Student: The target is the exodeoxyribonuclease 7 small subunit from an unclassified Planctomycetota bacterium. How can a nanobody grip a helical surface where greasy side chains lie beside charged ones?

The target sequence is: MADNNISSLSFEQAIKKLTDIVGKIENGQISLEQSLAQYEQGMELIKHCRAILQKAEKKIEEISKEKEK

The starting nanobody is: QVQLVESGGGLVQAGDSLRLSCAASGRILYNDGVGWFRQALGKEREFVAVINLRGGSTYYTDSVKGRFTISRDNAKNTVYLQMNSLKPEDTAVYYCARAFLYIKLYIGSEDFYDYWGQGTQVTVSS

Predicted starting complex, target first:
């Protein structure tokens, strides 16, 4: 249920949510169960951000190859 | 694309020192975390140390604190792991790994890192 919207997030939106999650775990008094769930959601946000960056890196590489010719 | 190449592994005796190098090529950003993991025969790969390339903050697993030092040379795009007072328990394949962002909460998880080197063997004899 918590993960169904991650794929639609922009890079900036995902980073903001990740920052909030890290803050809740490090500073908040939430249950162990909630901390584990938030930790896992944070990892999914990290993977999403990584996918966005990898797509951007691939596009930059394509543009660089075109300019070489 | 990021490529990581470890070097400096070898066979040494207990009490000796060894320095591992992780040479990076491609797009390395100043916010990246670069760390070392190790895998002993028959065991899961485990976190050893990490450095935040921007601020130079470091973190170590407890078993290596005081003996290992991670450092960086940004001009050479290289991260080092200085290993002193080596023990037979330190015997493992050592891997360099990079994460696109440094987050202390996640630095111990393999899934946090998106690029890995090939590994270099360190063997510490009694």
């Amino acid at each position: 249920m918590a993960d169904n919207n991650i794929s639609s997030l922009s890079f900036e939106q995902a980073i903001k949510k990740l920052t909030d999650i890290v803050g809740k775990i490090e500073n908040g008094q939430i249950s162990l169960e909630q901390s584990l769930a938030q930790y896992e959601q944070g990892m999914e946000l990290i993977k999403h951000c990584r996918a966005i960056l990898q797509k951007a890196e691939k596009k930059i590489e394509e543009i660089s190859k075109e300019k070489e010719k | 694309q990021v490529q990581l190449v470890e070097s400096g592994g070898g066979l040494v005796q207990a009490g000796d020192s060894l320095r591992l190098s992780c040479a990076a090529s491609g797009r390395i950003l100043y916010n990246d975390g670069v760390g070392w993991f190790r895998q002993a025969l028959g065991k899961e790969r485990e976190f050893v140390a990490v450095i935040n390339l921007r601020g130079g903050s470091t973190y170590y697993t407890d078993s290596v604190k005081g003996r290992f030092t991670i450092s960086r040379d940004n001009a050479k795009n290289t991260v080092y792991l200085q290993m002193n007072s080596l023990k037979p328990e330190d015997t493992a394949v050592y891997y360099c790994a990079r994460a696109f962002l440094y987050i202390k909460l996640y630095i111990g998880s393999e899934d946090f890192y998106d690029y890995w080197g090939q590994g270099t063997q360190v063997t510490v004899s009694s």

Tutor: It has to cover the hydrocarbon without stranding the charges. Every structure and binding change here comes from a prediction, not a lab measurement. Numbering runs sequentially along each chain, without an antibody scheme.

The binder starts out relying on its CDR3 loop. Phe100 lies against the target's Phe11, Ile46, Cys49, Arg50 and Leu53, while Ile103 and Leu105 cover target Leu18, Val22, Ile25 and Tyr39. Binder Tyr106, Asp111, Phe112 and Asp114 follow the target helix from Tyr39 to Arg50.

Student: Does L101F/F112M/Y113S improve or worsen predicted binding?

Tutor: It worsens it greatly. Beforehand, Phe112 rests on the target's Ile46, while Leu101 and Tyr113 graze target Ile15 and Arg50. The variant has no reliable placement, so I cannot describe new contacts or blame one edit.

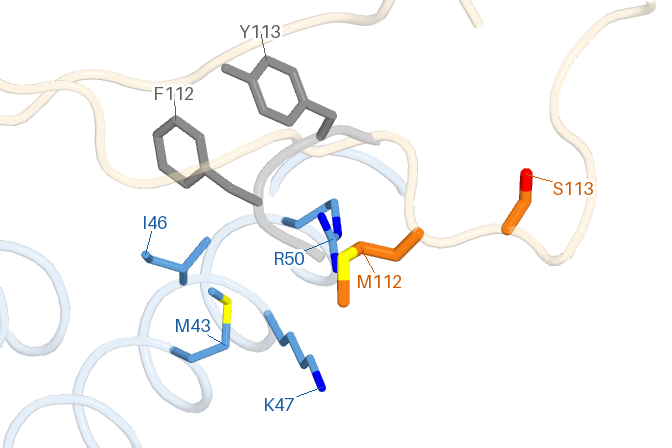
F112M and Y113S laid onto the earlier pose near target Met43, Ile46, Lys47 and Arg50, with old side chains gray, new ones orange and target residues blue. These views use one predicted model apiece and draw its polar contacts as dashes; the discussion ignores those that don't recur across predictions.

Student: Does Y115D leave the expected affinity intact?

Tutor: Predicted affinity actually increases, making this the running best. Tyr115 only brushes the target's Gln54 and Glu57, and aspartate holds no lasting contact. Binder Gln1 gains a backbone hydrogen bond with target Glu57, while Leu105 loses target Val22. These shifts don't clearly explain the gain.

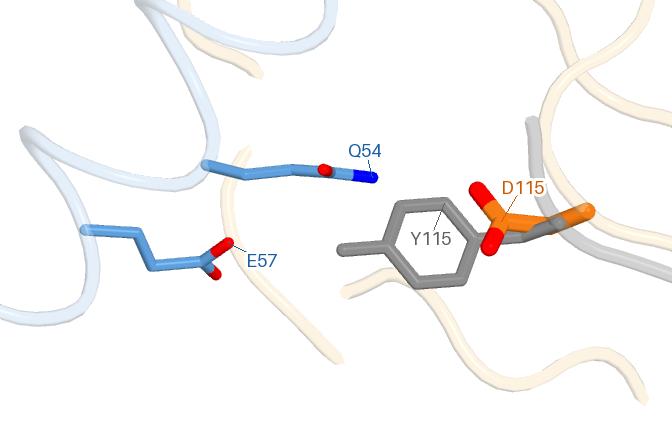
Y115D with target Gln54 and Glu57.

Student: Should I prioritize Y106F when choosing binders to make?

Tutor: No, predicted binding falls sharply. Phenylalanine keeps tyrosine's contacts with the target's Tyr39, Gly42, Met43 and Ile46, and adds Leu18. But it has no hydroxyl, and the hydrogen bond to the Tyr39 backbone disappears. Binder Asp111 also leaves target Met43. I infer that the hydroxyl fixes the ring in place.

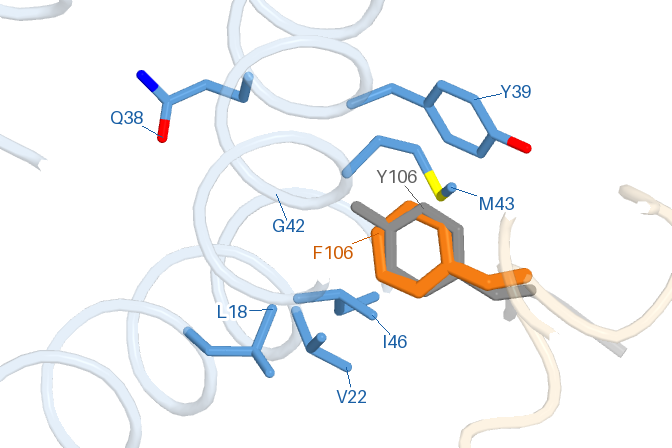
Y106F among target Leu18, Tyr39, Gly42, Met43 and Ile46.

Student: Does F112W reduce binding in the prediction?

Tutor: Yes, severely. Tryptophan retains Phe112's contact with target Ile46 and its backbone hydrogen bond with Arg50, and also reaches Leu18 and Met43. However, binder Ile103 and Tyr106 lose target Ile46 as Leu101 moves onto it. The larger ring probably displaces its neighbours.

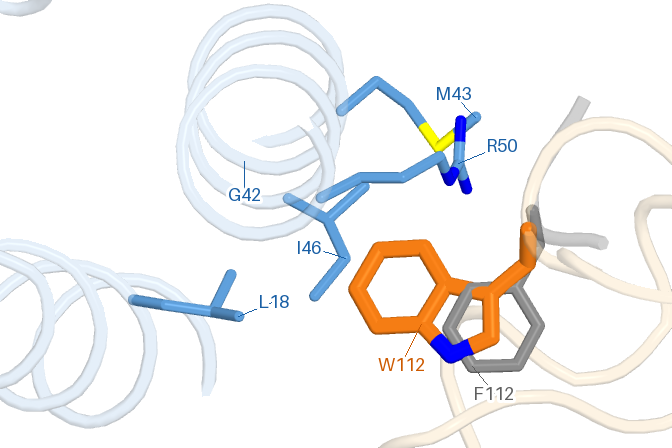
F112W beside target Leu18, Met43, Ile46 and Arg50.

Student: True or false: the F112I variant is predicted to bind less tightly than the running best.

Tutor: True, though the predicted loss is milder than with tryptophan. Isoleucine still meets the target's Ile46 and adds Met43, but the backbone hydrogen bond with Arg50 goes. Shape seems to matter here as well as greasiness.

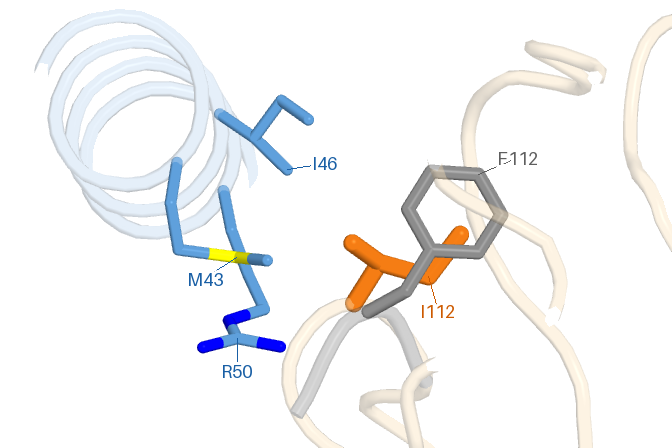
F112I beside target Met43, Ile46 and Arg50.

Student: Is F100L/Y113R/D114G expected to help or hurt binding?

Tutor: The prediction is that it hurts badly. The edits remove Phe100's ring from its pocket and Asp114's salt bridge with target Arg50, and put a positive charge where Tyr113 skims that arginine. Any of these could matter, and no trustworthy pose emerges to separate them.

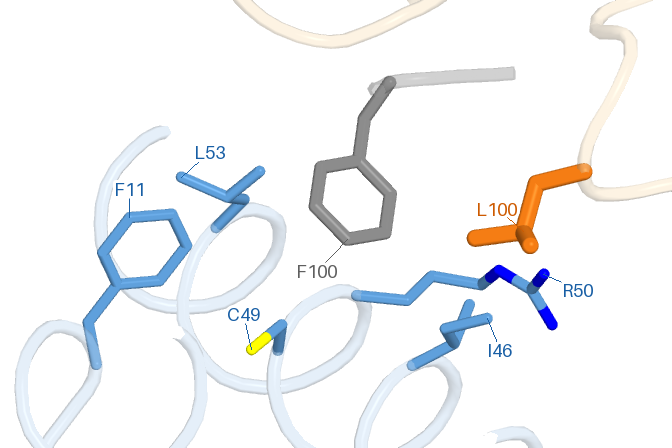
F100L laid onto the earlier pose among target Phe11, Ile46, Cys49, Arg50 and Leu53.

Student: Does modelled affinity survive L29F?

Tutor: Yes, it is about unchanged, so the running best stays. In CDR1, Leu29 lightly touches the target's Leu53, and phenylalanine lightly touches Glu57 instead. Trading one marginal contact for another apparently matters little.

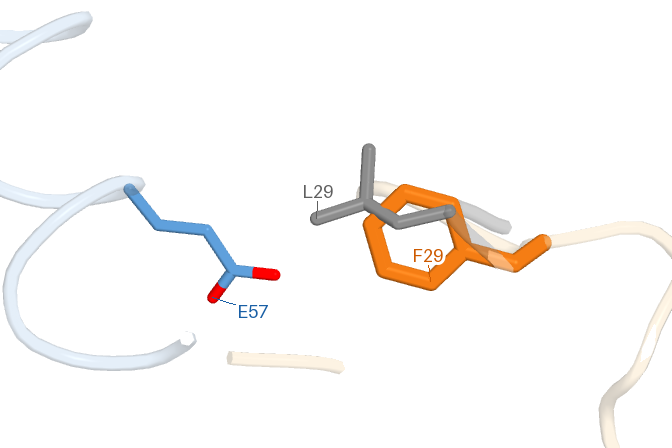
L29F near target Glu57, with the old binder laid onto the new pose.

Student: Does I28T/Y113W/D115Y deserve priority?

Tutor: Yes, predicted binding rises, and all three edits are carried forward. Position 28 has no stable target contact before or after, and Trp113 grazes target Arg50 much as tyrosine does. The restored Tyr115 hydrogen-bonds to target Glu57, which aspartate does not. That may help, but replacing this tyrosine is also favorable in the earlier setting, so the credit stays with the combination.

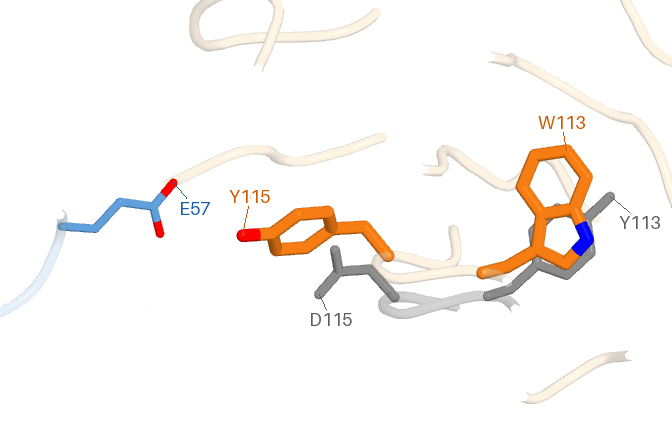
D115Y and Y113W with target Glu57.

Student: Does L101I weaken computed binding?

Tutor: No, predicted binding strengthens, and this becomes the running best. Both side chains just brush the target's Ile15 and Leu18, and binder Ile103 loses target Ile46, so the contacts don't explain it. Isoleucine branches next to the backbone, which might steady the loop.

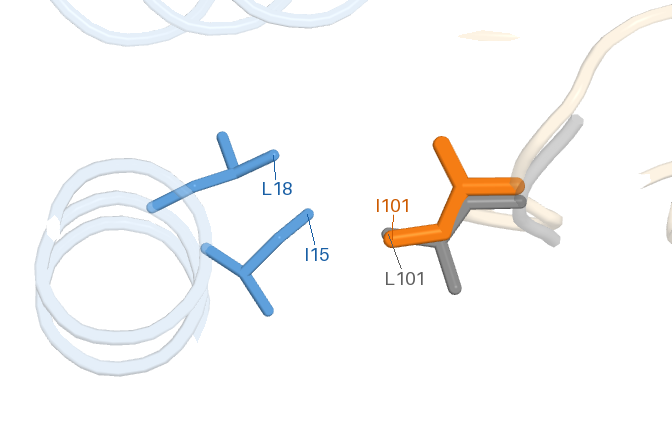
L101I near target Ile15 and Leu18.

Student: True or false: S109Y loosens predicted binding relative to the running best.

Tutor: True, the modelled binding is weaker. Ser109 skims the target's Tyr39 and Met43, and tyrosine skims only Tyr39. Meanwhile binder Asp111 loses its packing and salt bridge with target Lys47. The added bulk may disturb that neighbouring charge pair.

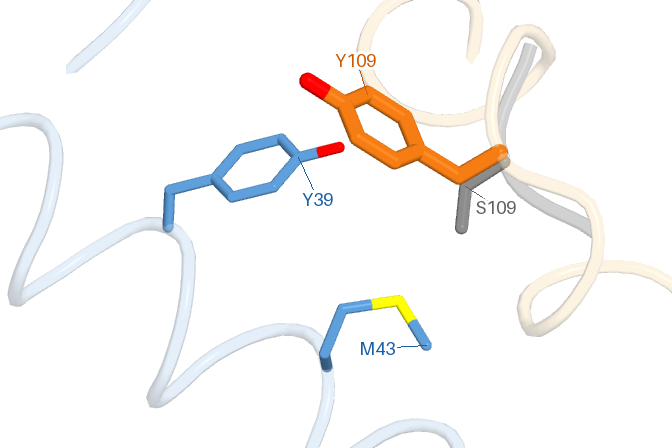
S109Y near target Tyr39 and Met43.

Student: Which way does Y106M move predicted binding?

Tutor: Far downward. Tyr106 now hydrogen-bonds to the backbone of target Tyr39 and Met43. Methionine keeps touching those residues and Gly42, and trades Ile46 for Leu18, but makes neither bond. Binder Phe100 also loses target Arg50. As with phenylalanine, nonpolar contact seems a poor substitute for the hydroxyl.

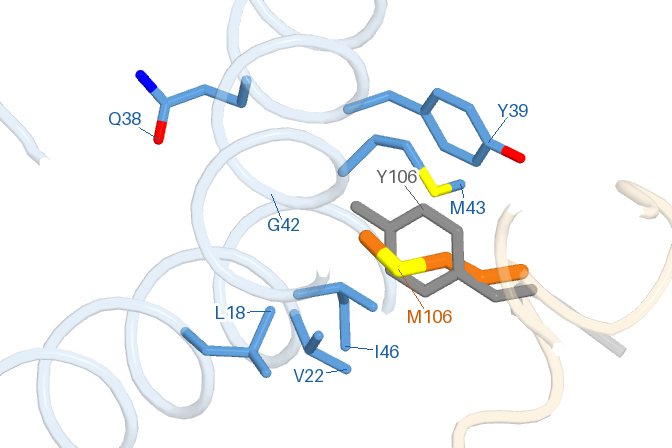
Y106M among target Leu18, Tyr39, Gly42, Met43 and Ile46.

Student: Is the expected affinity preserved with F100R/I101L/Y106F?

Tutor: No, predicted affinity drops steeply. Arg100 forms a salt bridge with target Glu57 and a backbone hydrogen bond with Arg50, but abandons phenylalanine's packing against Phe11, Cys49 and Leu53. Leu101 settles against target Ile15, Ile46 and Cys49, and Phe106 lacks tyrosine's hydrogen bonds. Y106F is damaging alone in an earlier design, so arginine's share is uncertain.

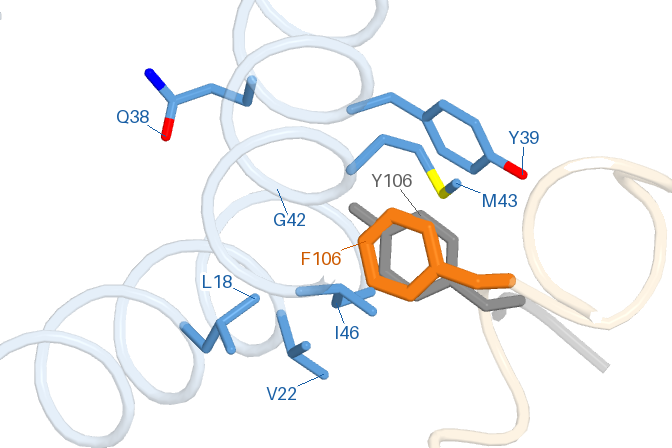
Y106F among target Tyr39, Gly42, Met43 and Ile46.

Student: Should I101L/L105M/Y106L go high on my list?

Tutor: No, computed binding falls a long way. The edits undo the favorable Ile101, alter Leu105 where it meets target Ile25 and Tyr39, and remove Tyr106's ring and hydroxyl. The variant cannot be placed with confidence. The loss fits the other Tyr106 replacements, but says little about Met105 itself.

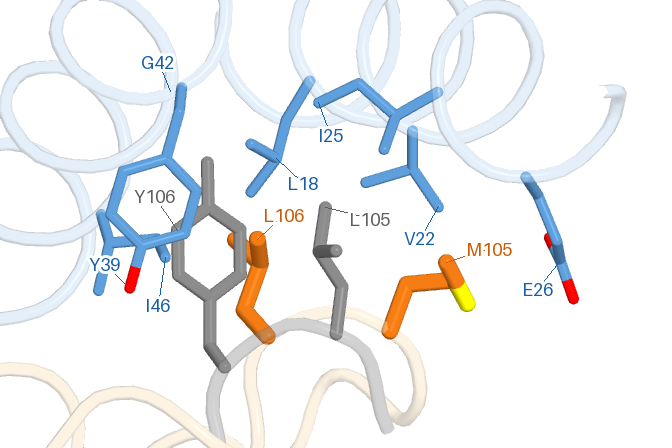
Y106L and L105M near target Leu18, Val22, Ile25, Tyr39 and Ile46.

Student: Does I101W lower predicted binding?

Tutor: Yes, by a wide margin. Where isoleucine grazes the target's Ile15 and Leu18, tryptophan presses against Phe11 and Ile15. Yet binder Asp111 loses its salt bridge with target Lys47, and Leu29 its backbone hydrogen bond with target Glu57. The big ring probably shifts the binder at the expense of those polar links.

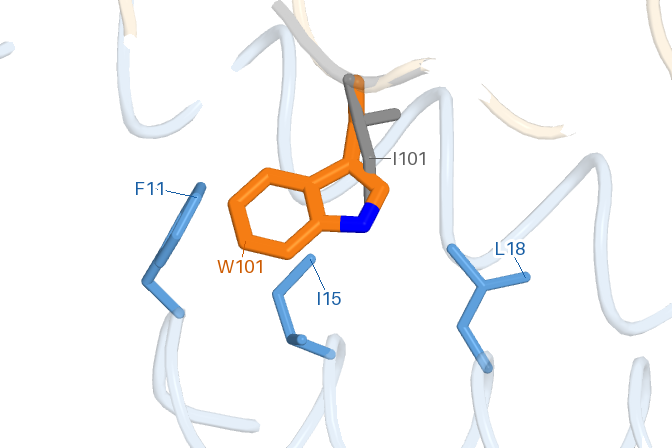
I101W beside target Phe11, Ile15 and Leu18.

Student: True or false: F100H/F112D/Y115N should bind less tightly than the running best.

Tutor: True, much less tightly by prediction. Polar histidine and charged aspartate replace rings that cover the target's Phe11, Leu53 and Ile46, and asparagine shortens the side chain that hydrogen-bonds to target Gln54 and Glu57. Burying polar groups against hydrocarbon is generally costly, but without a dependable pose that explanation is only an inference.

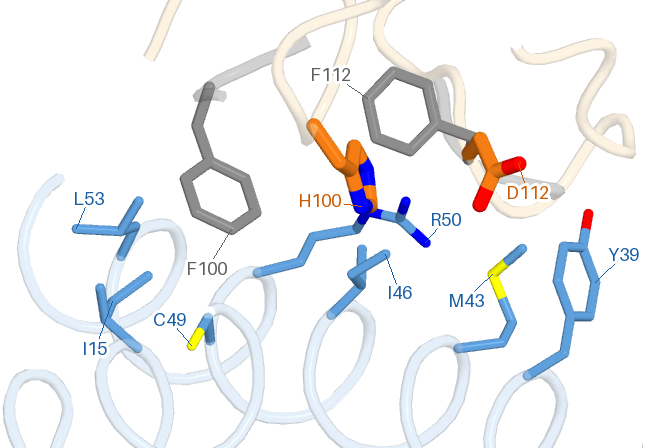
F100H and F112D laid onto the earlier pose near target Ile46, Cys49, Arg50 and Leu53.

Student: Is modelled binding better or worse with F100P?

Tutor: Much worse. Proline keeps the contact with target Arg50 but loses Phe11, Cys49 and Leu53. Binder Ile101 moves onto the latter two, while Ile103 loses target Val22. This single edit suggests that the pocket needs the ring, although proline may also distort the loop.

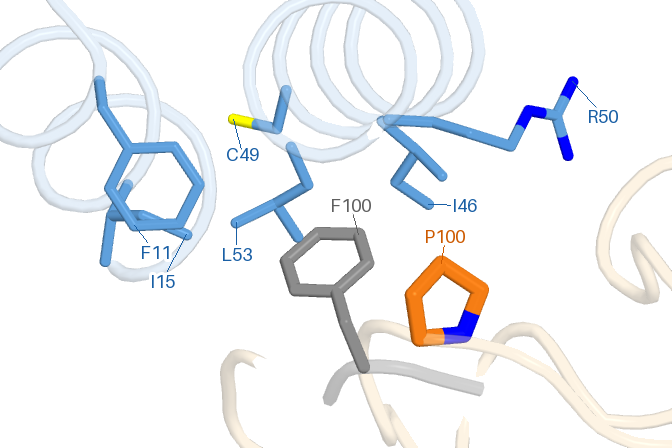
F100P among target Phe11, Ile46, Cys49, Arg50 and Leu53.

Student: Does I101V leave predicted affinity intact?

Tutor: Yes, it is roughly level, and Ile101 stays. Valine gives up the faint contacts with target Ile15 and Leu18 at no evident cost. It shares isoleucine's branching, which supports a role in shaping the loop.

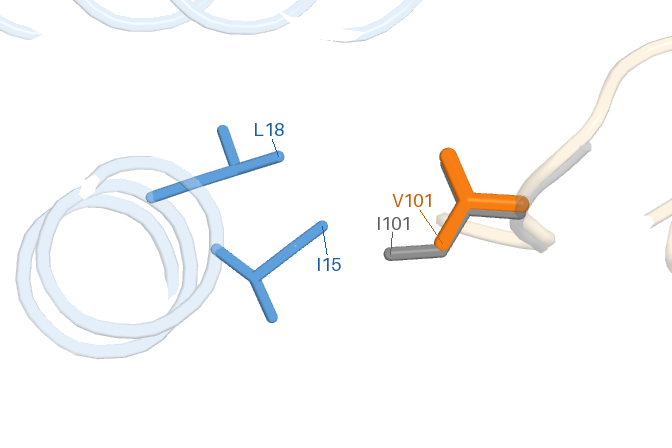
I101V near target Ile15 and Leu18.

Student: Which design is best overall?

Tutor: The one carrying I28T/L101I/Y113W, with position 115 back to tyrosine. Its interface is confidently modelled, and its predicted binding is far better than the starting design's.

Its sequence is: QVQLVESGGGLVQAGDSLRLSCAASGRTLYNDGVGWFRQALGKEREFVAVINLRGGSTYYTDSVKGRFTISRDNAKNTVYLQMNSLKPEDTAVYYCARAFIYIKLYIGSEDFWDYWGQGTQVTVSS

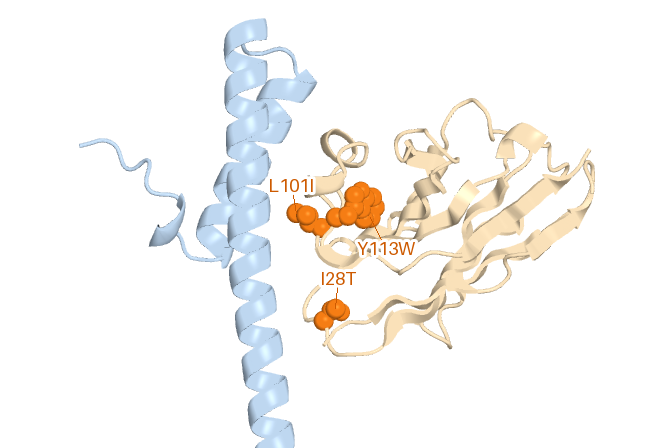
The final complex, with the target pale blue, the binder pale orange and side chains that differ from the start as orange spheres.

Student: So what does this target want from a binder?

Tutor: The predictions favor a hydrophobic CDR3 held by well-placed polar bonds. They favor Phe100 against the target's Phe11, Cys49 and Leu53, Phe112 against Ile46, and Tyr106 with its hydroxyl reaching the target backbone. Binder Ile103 and Leu105 extend the greasy patch, though neither is tested alone.

Around that core, the best model pairs binder Asp111 with target Lys47, Asp114 with target Arg50, and Tyr115 with target Gln54 and Glu57, although position 115 can do without tyrosine in some settings. In CDR1, Arg27, Leu29 and Tyr30 add contact with target Ile60, Leu53 and Phe11.

At binder position 101, the predictions favor compact isoleucine or valine. They argue against tryptophan at 101 or 112, tyrosine at 109, and giving up the ring at 100 or 112 or the hydroxyl at 106. A side chain that touches more of this target can still lower predicted binding, apparently by unsettling the contacts around it.